# Side-chain changes in a minibinder designed against BadR

The target is the transcriptional activatory protein BadR from Alphaproteobacteria.

Target sequence: MPVHSSLAANSAKHKEDTKKSVDKMALRVWIRMFACTQLVEKRVRKLLRKKYNTTLPRFDVLAQLDSSNGTLSMGDLSQRLMVTTGNVTGLIDLMEQEGLVERHPHPTDRRSTLVQMTALGEQLCSTAMPAHQEWIQEMLKGMAEDELSQLHQLLGKTKAAIAAREDQWEQKRTRAE

Starting binder sequence: NKDLEERGYSPETIEMIEDLEEVIENAEEDIEELGDPGDDQSIRNQQIIEAAEAQIRALLAEQ

In silico complex, binder last:
């Protein structure tokens, strides 16, 4: 999650930013969402290390491969992970050395590389993924079922609103070009 | 907390600063637990700290 630019960019002043406290609700929501994500990721990293001797980026690679029947092209994998991992090639090098994945030439495109889980990678993924789901449930156990449902609904609306604004920015940029 | 109230900051601003201070603390703890400053996550945690500190400074300056 790219926190650096979002938090720093909010320091830029605009005359509309001088309105009263109502102007800050979106920022309050963003800060709270980031803090929650950080707490969850910190705990998940600690548990992955302690119980599975692995890291969150490695777990993410295996989860992406599992969702695609164990194999993805290097390009597809990089695209799926670019939000969470900055050096996918280096990570795959390490995971191959550890015996978790292997690379193969694409059967019809010799310039494309496929990444595939090994039996060891599949074993790690099959045990860590259910555990990860259980850890999330435990971390959120203090919230009532209806509170989780409401939060899920509001986060869905938030995601849609952000996506709609991004489409508008893309249309304006394309028109100006 | 009480110092910020005496300086006249709104409850909303104090809340944001307290949340950001917790973000910084969690990132600092994560760096210590990782132990390797060259680790990608440790580098990311340093960036988080810097951004959160910058946001706190901006909030303190807006009054």
């Amino acid at each position: 999650m790219p926190v650096h630019s979002s938090l720093a960019a909010n320091s830029a002043k605009h005359k509309e930013d001088t309105k009263k406290s109502v102007d800050k609700m979106a920022l309050r929501v963003w800060i709270r969402m980031f803090a929650c994500t950080q707490l969850v990721e910190k705990r998940v990293r600690k548990l992955l290390r302690k119980k599975y001797n692995t890291t969150l980026p490695r777990f993410d690679v295996l989860a992406q491969l599992d969702s695609s029947n164990g194999t993805l092209s290097m390009g597809d994998l990089s695209q799926r992970l670019m939000v969470t991992t900055g050096n996918v090639t280096g990570l795959i090098d390490l995971m191959e050395q550890e015996g978790l994945v292997e690379r193969h030439p694409h059967p019809t495109d010799r310039r494309s590389t496929l990444v595939q889980m090994t039996a060891l990678g599949e074993q790690l993924c099959s045990t860590a993924m259910p555990a990860h789901q259980e850890w999330i449930q435990e971390m959120l156990k203090g919230m009532a079922e209806d509170e989780l449902s409401q939060l899920h609904q509001l986060l869905g609306k938030t995601k849609a609103a952000i996506a709609a604004r991004e489409d508008q920015w893309e249309q304006k940029r394309t028109r100006a070009e | 907390n009480k110092d910020l109230e005496e300086r006249g900051y709104s409850p909303e601003t104090i809340e944001m600063i307290e949340d950001l201070e917790e973000v910084i603390e969690n990132a600092e703890e994560d760096i210590e637990e990782l132990g390797d400053p060259g680790d990608d996550q440790s580098i990311r945690n340093q960036q988080i700290i810097e951004a959160a500190e910058a946001q706190i400074r901006a909030l303190l300056a807006e009054q």

Every structure and binding outcome described here is computed rather than measured.

## Variant 1

The binder changes from D to F at position 3 and Q to M at position 55. D3 has no stable target contact, while Q55, in helix 3, rests against target L27. The predicted effect on binding is favorable, and this variant becomes the best design so far.

The binder shifts, and M55 lies against target W30, I31 and F34, while F3 finds no partner. A flexible, nonpolar methionine plausibly suits this hydrophobic patch better than a polar amide, although the two changes are not tested separately.

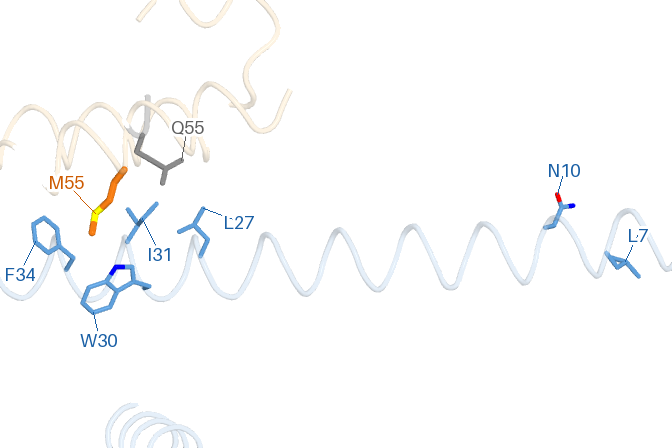
Q to M at position 55 near target L27, W30, I31 and F34, with the old side chain gray, the new one orange and target residues blue. These views use one predicted model apiece and draw its polar contacts as dashes; the text counts only contacts that most of the models share.

## Variant 2

The changes are E to A at position 12, D to E at position 39, I to R at position 48 and E to S at position 62. Binder E12 and E62 form salt bridges with target R28, I48 touches target Q38, and D39 has no regular partner. The set is annotated as strongly affinity-reducing in the prediction and is discarded.

No reliable binding arrangement emerges. Removing acids beside target R28 while adding an arginine may make the binder a poorer match for this basic surface.

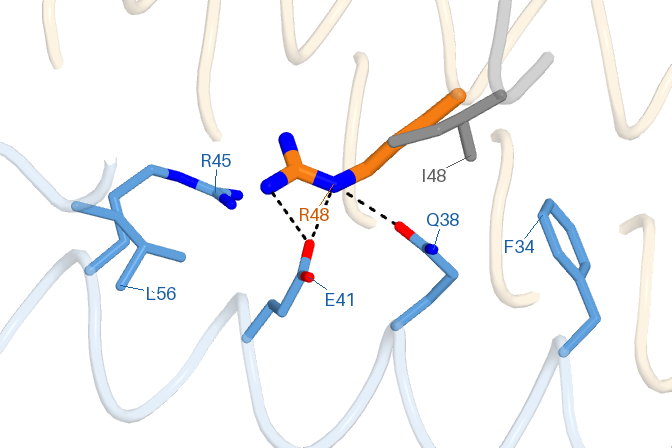
I to R at position 48, with target F34, Q38, E41 and R45.

## Variant 3

This variant combines V to M at position 23, Q to E at position 41, M to Y at position 55 and L to W at position 59. Binder V23 contacts target A35, Q38 and L39, and Q41 meets target R45. M55 covers target W30, I31 and F34, and L59 touches target R28 and I31. Predicted engagement of the target wanes sharply, and the changes are dropped.

The binder cannot be placed with confidence. Three larger side chains may crowd the interface, but no single change can be blamed.

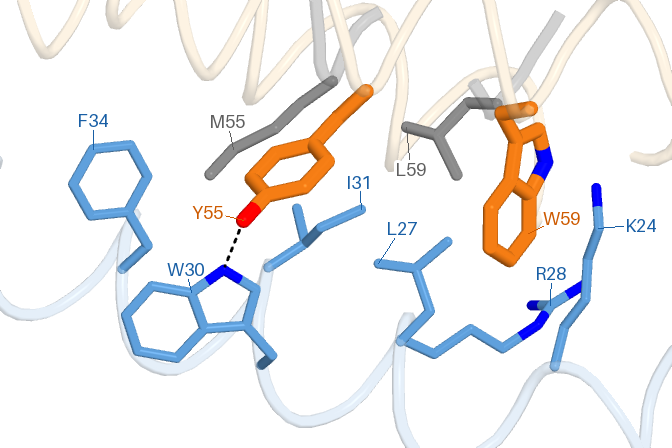
M to Y at position 55 and L to W at position 59, with target R28, W30, I31 and F34.

## Variant 4

The changes are E to Q at position 29 and D to T at position 40. Binder E29 forms a salt bridge with target K42, whereas D40 has no lasting contact. The modelled stability of the complex is about unchanged, so the best design so far stands.

Q29 only grazes target K42, and T40 remains unengaged. The salt bridge appears dispensable, as ion pairs exposed to water often are.

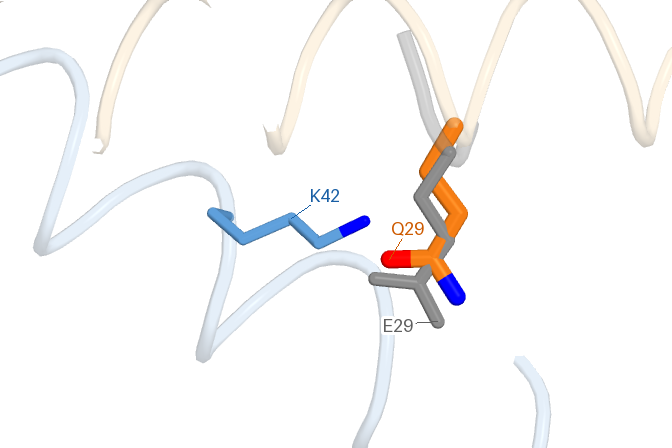
E to Q at position 29, with target K42.

## Variant 5

The binder changes from R to Y at position 44 and E to A at position 62. R44 has no consistent partner, and E62 pairs with target R28. The computed effect on binding is strongly detrimental, and neither change is kept.

Y44 reaches target V83, but A62 makes no stable contact. Binder T13 also loses its hydrogen bond to target R28, and binder E22 and V23 leave target L39. Weaker anchoring around target R28 is a possible cause.

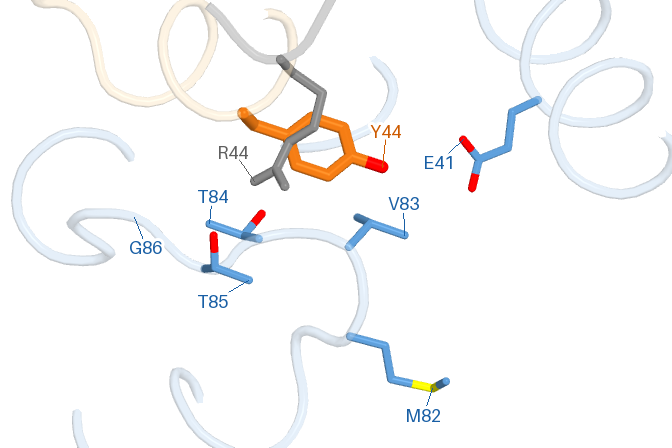
R to Y at position 44, with target E41, V83 and T85.

## Variant 6

The changes are V to K at position 23 and I to M at position 48. Binder V23 sits against target A35, Q38 and L39, and I48 also touches target Q38. The pair is predicted to be strongly affinity-reducing and is set aside.

The model yields no dependable placement. Lysine at position 23 would probably bury a charge where a compact nonpolar group fits, though the methionine may also contribute.

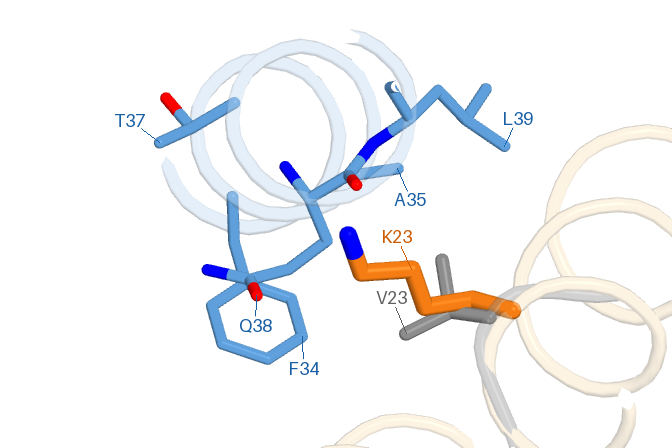
V to K at position 23, laid onto the earlier design's pose, with target F34, A35, Q38 and L39.

## Variant 7

This variant carries E to I at position 12 and R to M at position 44. Binder E12 forms a salt bridge with target R28, and R44 lacks a stable contact. Modelled engagement of the target falls steeply, and the best design so far is retained.

In a shifted arrangement, I12 touches target R28 and M44 touches target P57. Binder E15 now pairs with target R28, which loses its hydrogen bond to binder T13. The new nonpolar contacts may not repay the polar losses, but the contacts do not explain so large a decline.

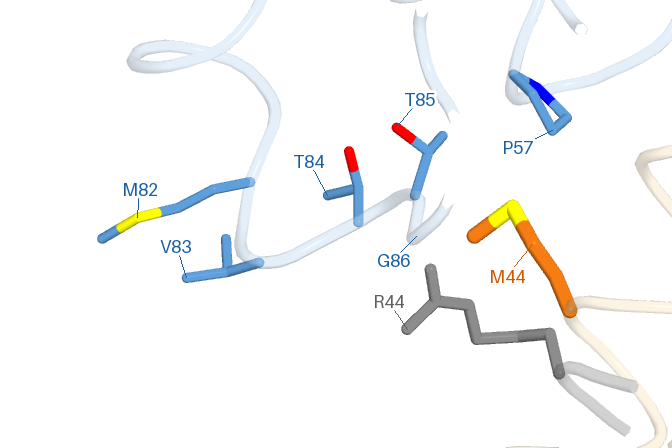
R to M at position 44, with target P57, V83 and T85.

## Variant 8

The changes are T to W at position 13 and I to M at position 48. Binder T13 hydrogen-bonds to target R28, and I48 lies against target Q38. The pair is predicted to destabilize the complex and is not carried forward.

W13 finds no lasting partner, while M48 touches target F34 and Q38. The binder moves, gaining contacts at target R45 and R49 but losing some at R32 and L39. Exchanging a small hydrogen-bonding group for an unengaged ring may outweigh the added packing.

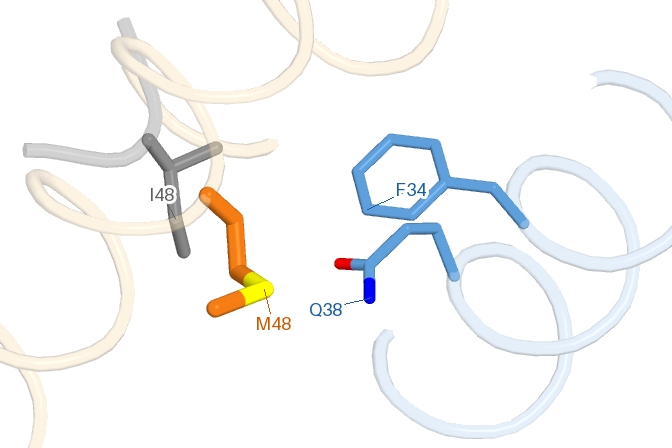
I to M at position 48, with target F34 and Q38.

## Variant 9

The binder changes from D to E at position 19 and I to T at position 48. D19 only brushes target A35, and I48 contacts target Q38. The predicted effect on binding is favorable, making this the best design so far.

E19 forms a salt bridge with target R32, which binder E15 releases, and T48 both touches and hydrogen-bonds to target Q38. The binder shifts so that its D30 lies against target R45 and pairs with target R49. Glutamate's extra reach and threonine's hydroxyl are both plausible contributors.

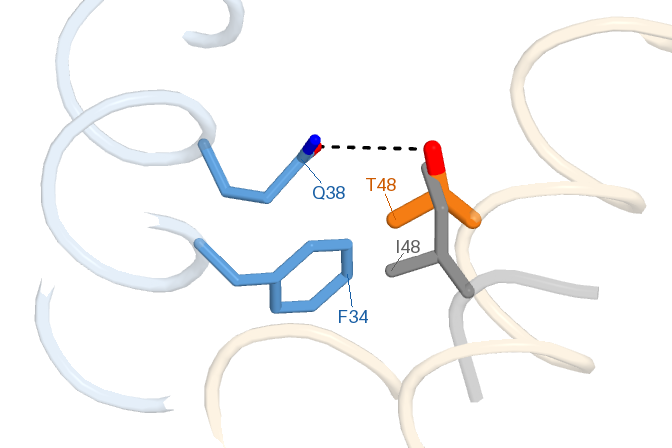
I to T at position 48, with target F34 and Q38.

## Variant 10

The changes are A to L at position 27, L to I at position 34, A to K at position 51 and L to I at position 59. Binder A27 grazes target R45, while L34, A51 and L59 contact target R49, F34 and I31, respectively. The set is annotated as affinity-enhancing in the prediction and gives the new best design so far.

I34 and I59 keep the same partners, L27 skims target Q38 and R45, and K51 has no stable contact. Binder S10 and T13 gain hydrogen bonds to target K24, while some polar links to target R28 and Q38 lapse. The gain may reflect a subtly better overall fit, since the changed residues' own contacts do not explain it.

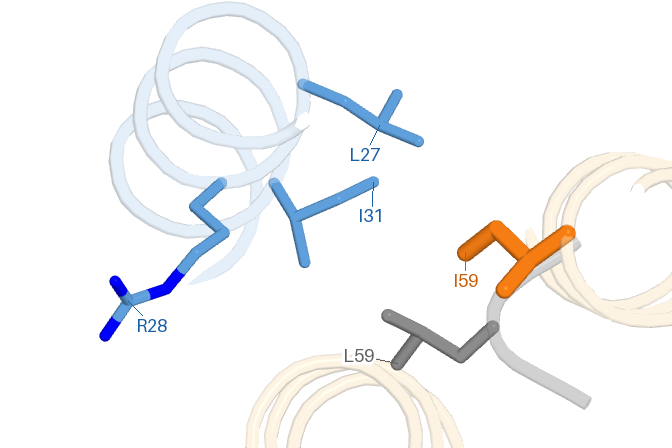
L to I at position 59, with target L27, R28 and I31.

## Variant 11

This variant carries S to D at position 10 and I to Y at position 59. Binder S10, in a loop, hydrogen-bonds to target K24, and I59 rests on target I31. Predicted engagement of the target persists essentially unchanged, and the variant is not adopted.

Y59 spans target L27 and I31, but D10 has no regular partner and binder T13 loses its bond to target K24. Broader packing may offset the lost hydrogen bonds.

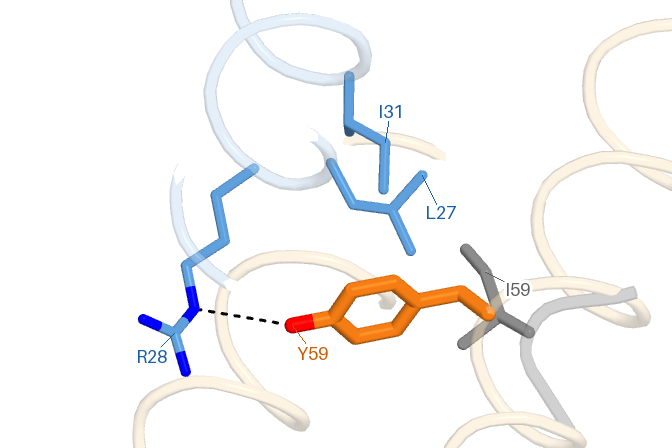
I to Y at position 59, with target L27, R28 and I31.

## Variant 12

The changes are Q to D at position 41 and R to Y at position 44. Binder Q41 touches target R45 and T55 and hydrogen-bonds to the backbone of target L56. Binder R44 by now forms salt bridges with target E41 and D60 and lies along L56 and P57. The pair leaves the modelled complex about as stable as before and is not kept.

D41 preserves the glutamine's contacts and adds a salt bridge to target R49, which binder D30 gives up. Y44 trades the arginine's ion pairs for packing against target P57 and V83. Gains and losses appear to cancel.

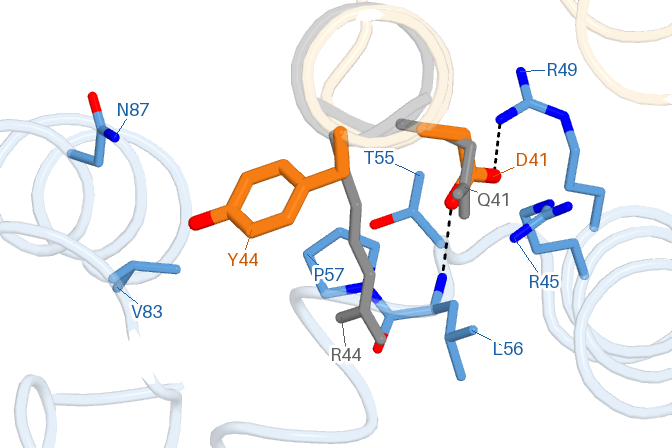
R to Y at position 44 and Q to D at position 41, with target R45, R49, T55, L56, P57 and V83.

## Variant 13

The binder changes from E to Q at position 12 and D to L at position 30. E12 touches target R28, and D30 forms salt bridges with target R45 and R49. The expected effect on binding is strongly detrimental, and both changes are dropped.

Q12 still meets target R28 and L30 still meets target R45, but neither offers a countercharge. Binder R44 also loses its salt bridge to target E41. Removing the acid between target R45 and R49 is a likely cause, though it is not tested alone.

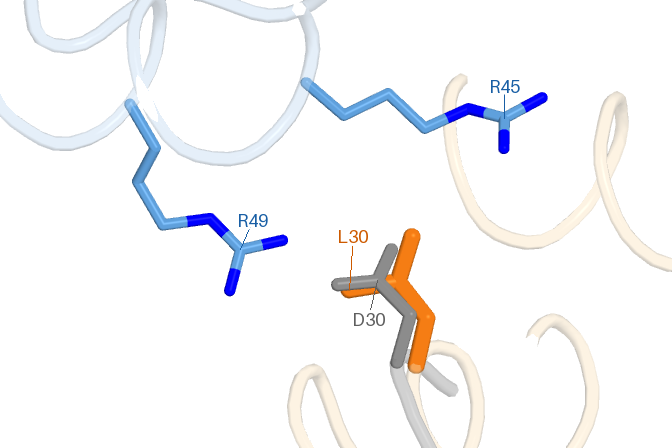
D to L at position 30, with target R45 and R49.

## Variant 14

The changes are T to M at position 13 and D to F at position 40. Binder T13 hydrogen-bonds to target K24. In the best design so far, D40 hydrogen-bonds to target T55, pairs with target R58 and touches target P57 and L91. The pair is computed to be strongly affinity-reducing and is discarded.

M13 scarcely reaches target K24. F40 lies against target P57, N87 and L91 without the aspartate's polar bonds, and binder Q41 loses its hold on target T55 and L56. The ring may disrupt a polar network that packing cannot replace, with losses at target K24 possibly adding to the cost.

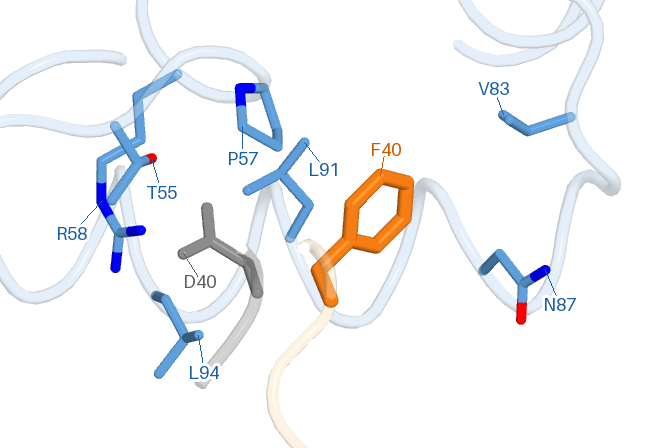
D to F at position 40, with target T55, P57, R58, N87 and L91.

## Variant 15

This variant carries T to V at position 13 and E to R at position 62. Binder T13 hydrogen-bonds to target K24, while E62 no longer has a stable contact. Engagement of the target is predicted to hold at about the same level, and the best design so far stands.

V13, similar in shape to threonine but lacking its hydroxyl, only brushes target K24, and R62 stays unengaged. This suggests that the hydrogen bond matters little and that position 62 tolerates charge reversal when it has no partner.

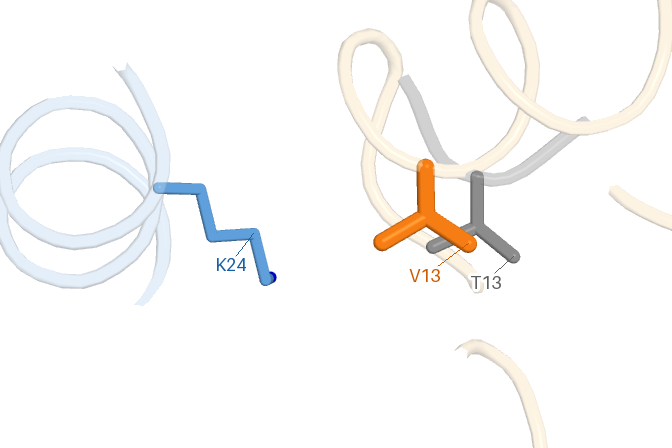
T to V at position 13, with target K24.

## Variant 16

The changes are N to D at position 26, R to Y at position 44, Q to M at position 47 and T to I at position 48. Binder N26 hydrogen-bonds to target K42, and R44 pairs with target E41 and D60. Q47 grazes target N87, and T48 contacts target F34. Together they leave the predicted stability of the complex much the same, and none is retained.

D26 forms a salt bridge with target K42, and Y44 hydrogen-bonds to target E41 while lying along L56 and P57. M47 meets target T85, and I48 touches target F34 and Q38. These contacts may compensate for the arginine's lost ion pairs.

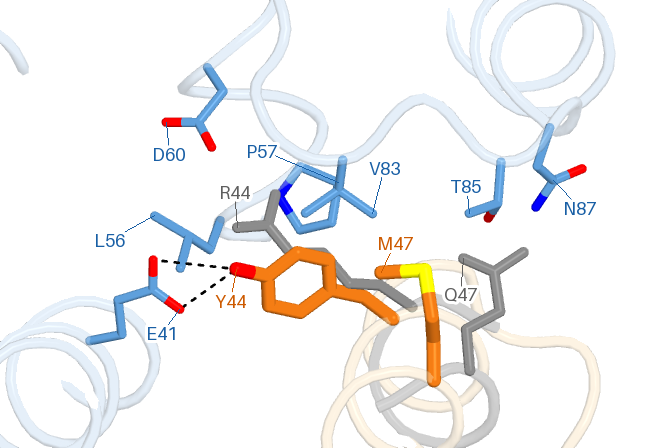
R to Y at position 44 and Q to M at position 47, with target E41, L56, P57, D60, T85 and N87.

## Variant 17

This variant combines D to Q at position 30, I to Q at position 34, D to Q at position 39 and Q to T at position 47. Binder D30 pairs with target R45 and R49, and I34 rests against target R49. D39 and Q47 lightly touch target T55 and N87, respectively. The predicted effect on binding is strongly detrimental, and the changes are dropped.

Q30 hydrogen-bonds to target R45 but cannot form salt bridges. Q34 only skims target K46 and R49, Q39 grazes target L94, and T47 has no lasting partner. Lost negative charge beside the target's arginines is a plausible cause, as in variant 13, perhaps compounded by looser packing at position 34.

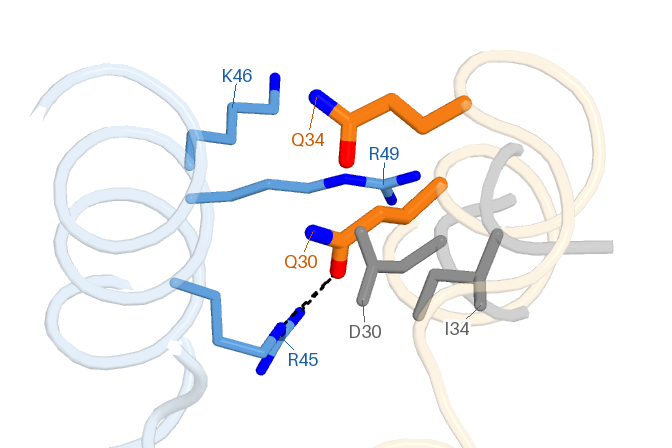
D to Q at position 30 and I to Q at position 34, with target R45, K46 and R49.

## The overall best design

Variant 10, which also carries the changes from variants 1 and 9, is the best overall. It is predicted to bind far better than the starting design, and its interface is modelled with confidence.

Final binder sequence: NKFLEERGYSPETIEMIEELEEVIENLEEDIEEIGDPGDDQSIRNQQTIEKAEAMIRAILAEQ

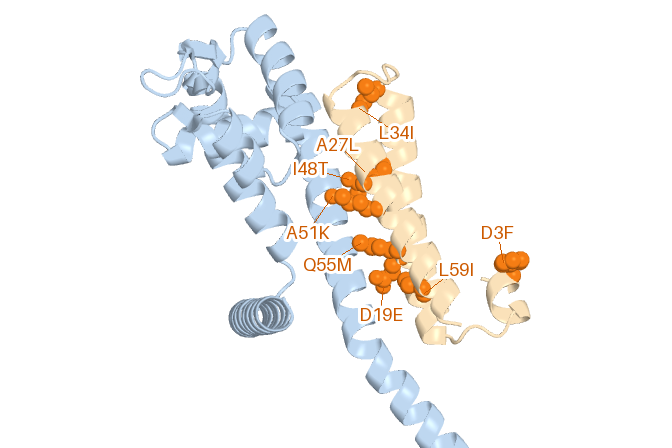
The whole final complex, with the target pale blue, the binder pale orange and side chains that differ from the start as orange spheres.

## What the predictions favor against BadR

The predictions favor a binder whose second and third helices present moderately sized nonpolar side chains to target L27, W30, I31, F34 and A35. Binder M16, L20, V23, M55 and I59 fill this role, with T48 alongside. Variants with methionine or lysine at position 23, arginine at 48 or tyrosine at 55 fare poorly, although each carries other changes. Tyrosine appears tolerated at 59.

Around this patch, the predictions favor acids facing the target's arginines: binder E15 and E19 toward target R28 and R32, binder D30 toward target R45 and R49, and binder D40 toward target R58. Binder Q41 and R44 extend this polar network around target L56 and P57, and aspartate and tyrosine together serve about as well there. The charge at binder position 29 seems to matter little. Since changes always come in groups, individual roles remain inferences, but the clearest things to avoid are neutralizing binder D30, replacing an engaged D40 with a bulky hydrophobic residue and crowding position 23.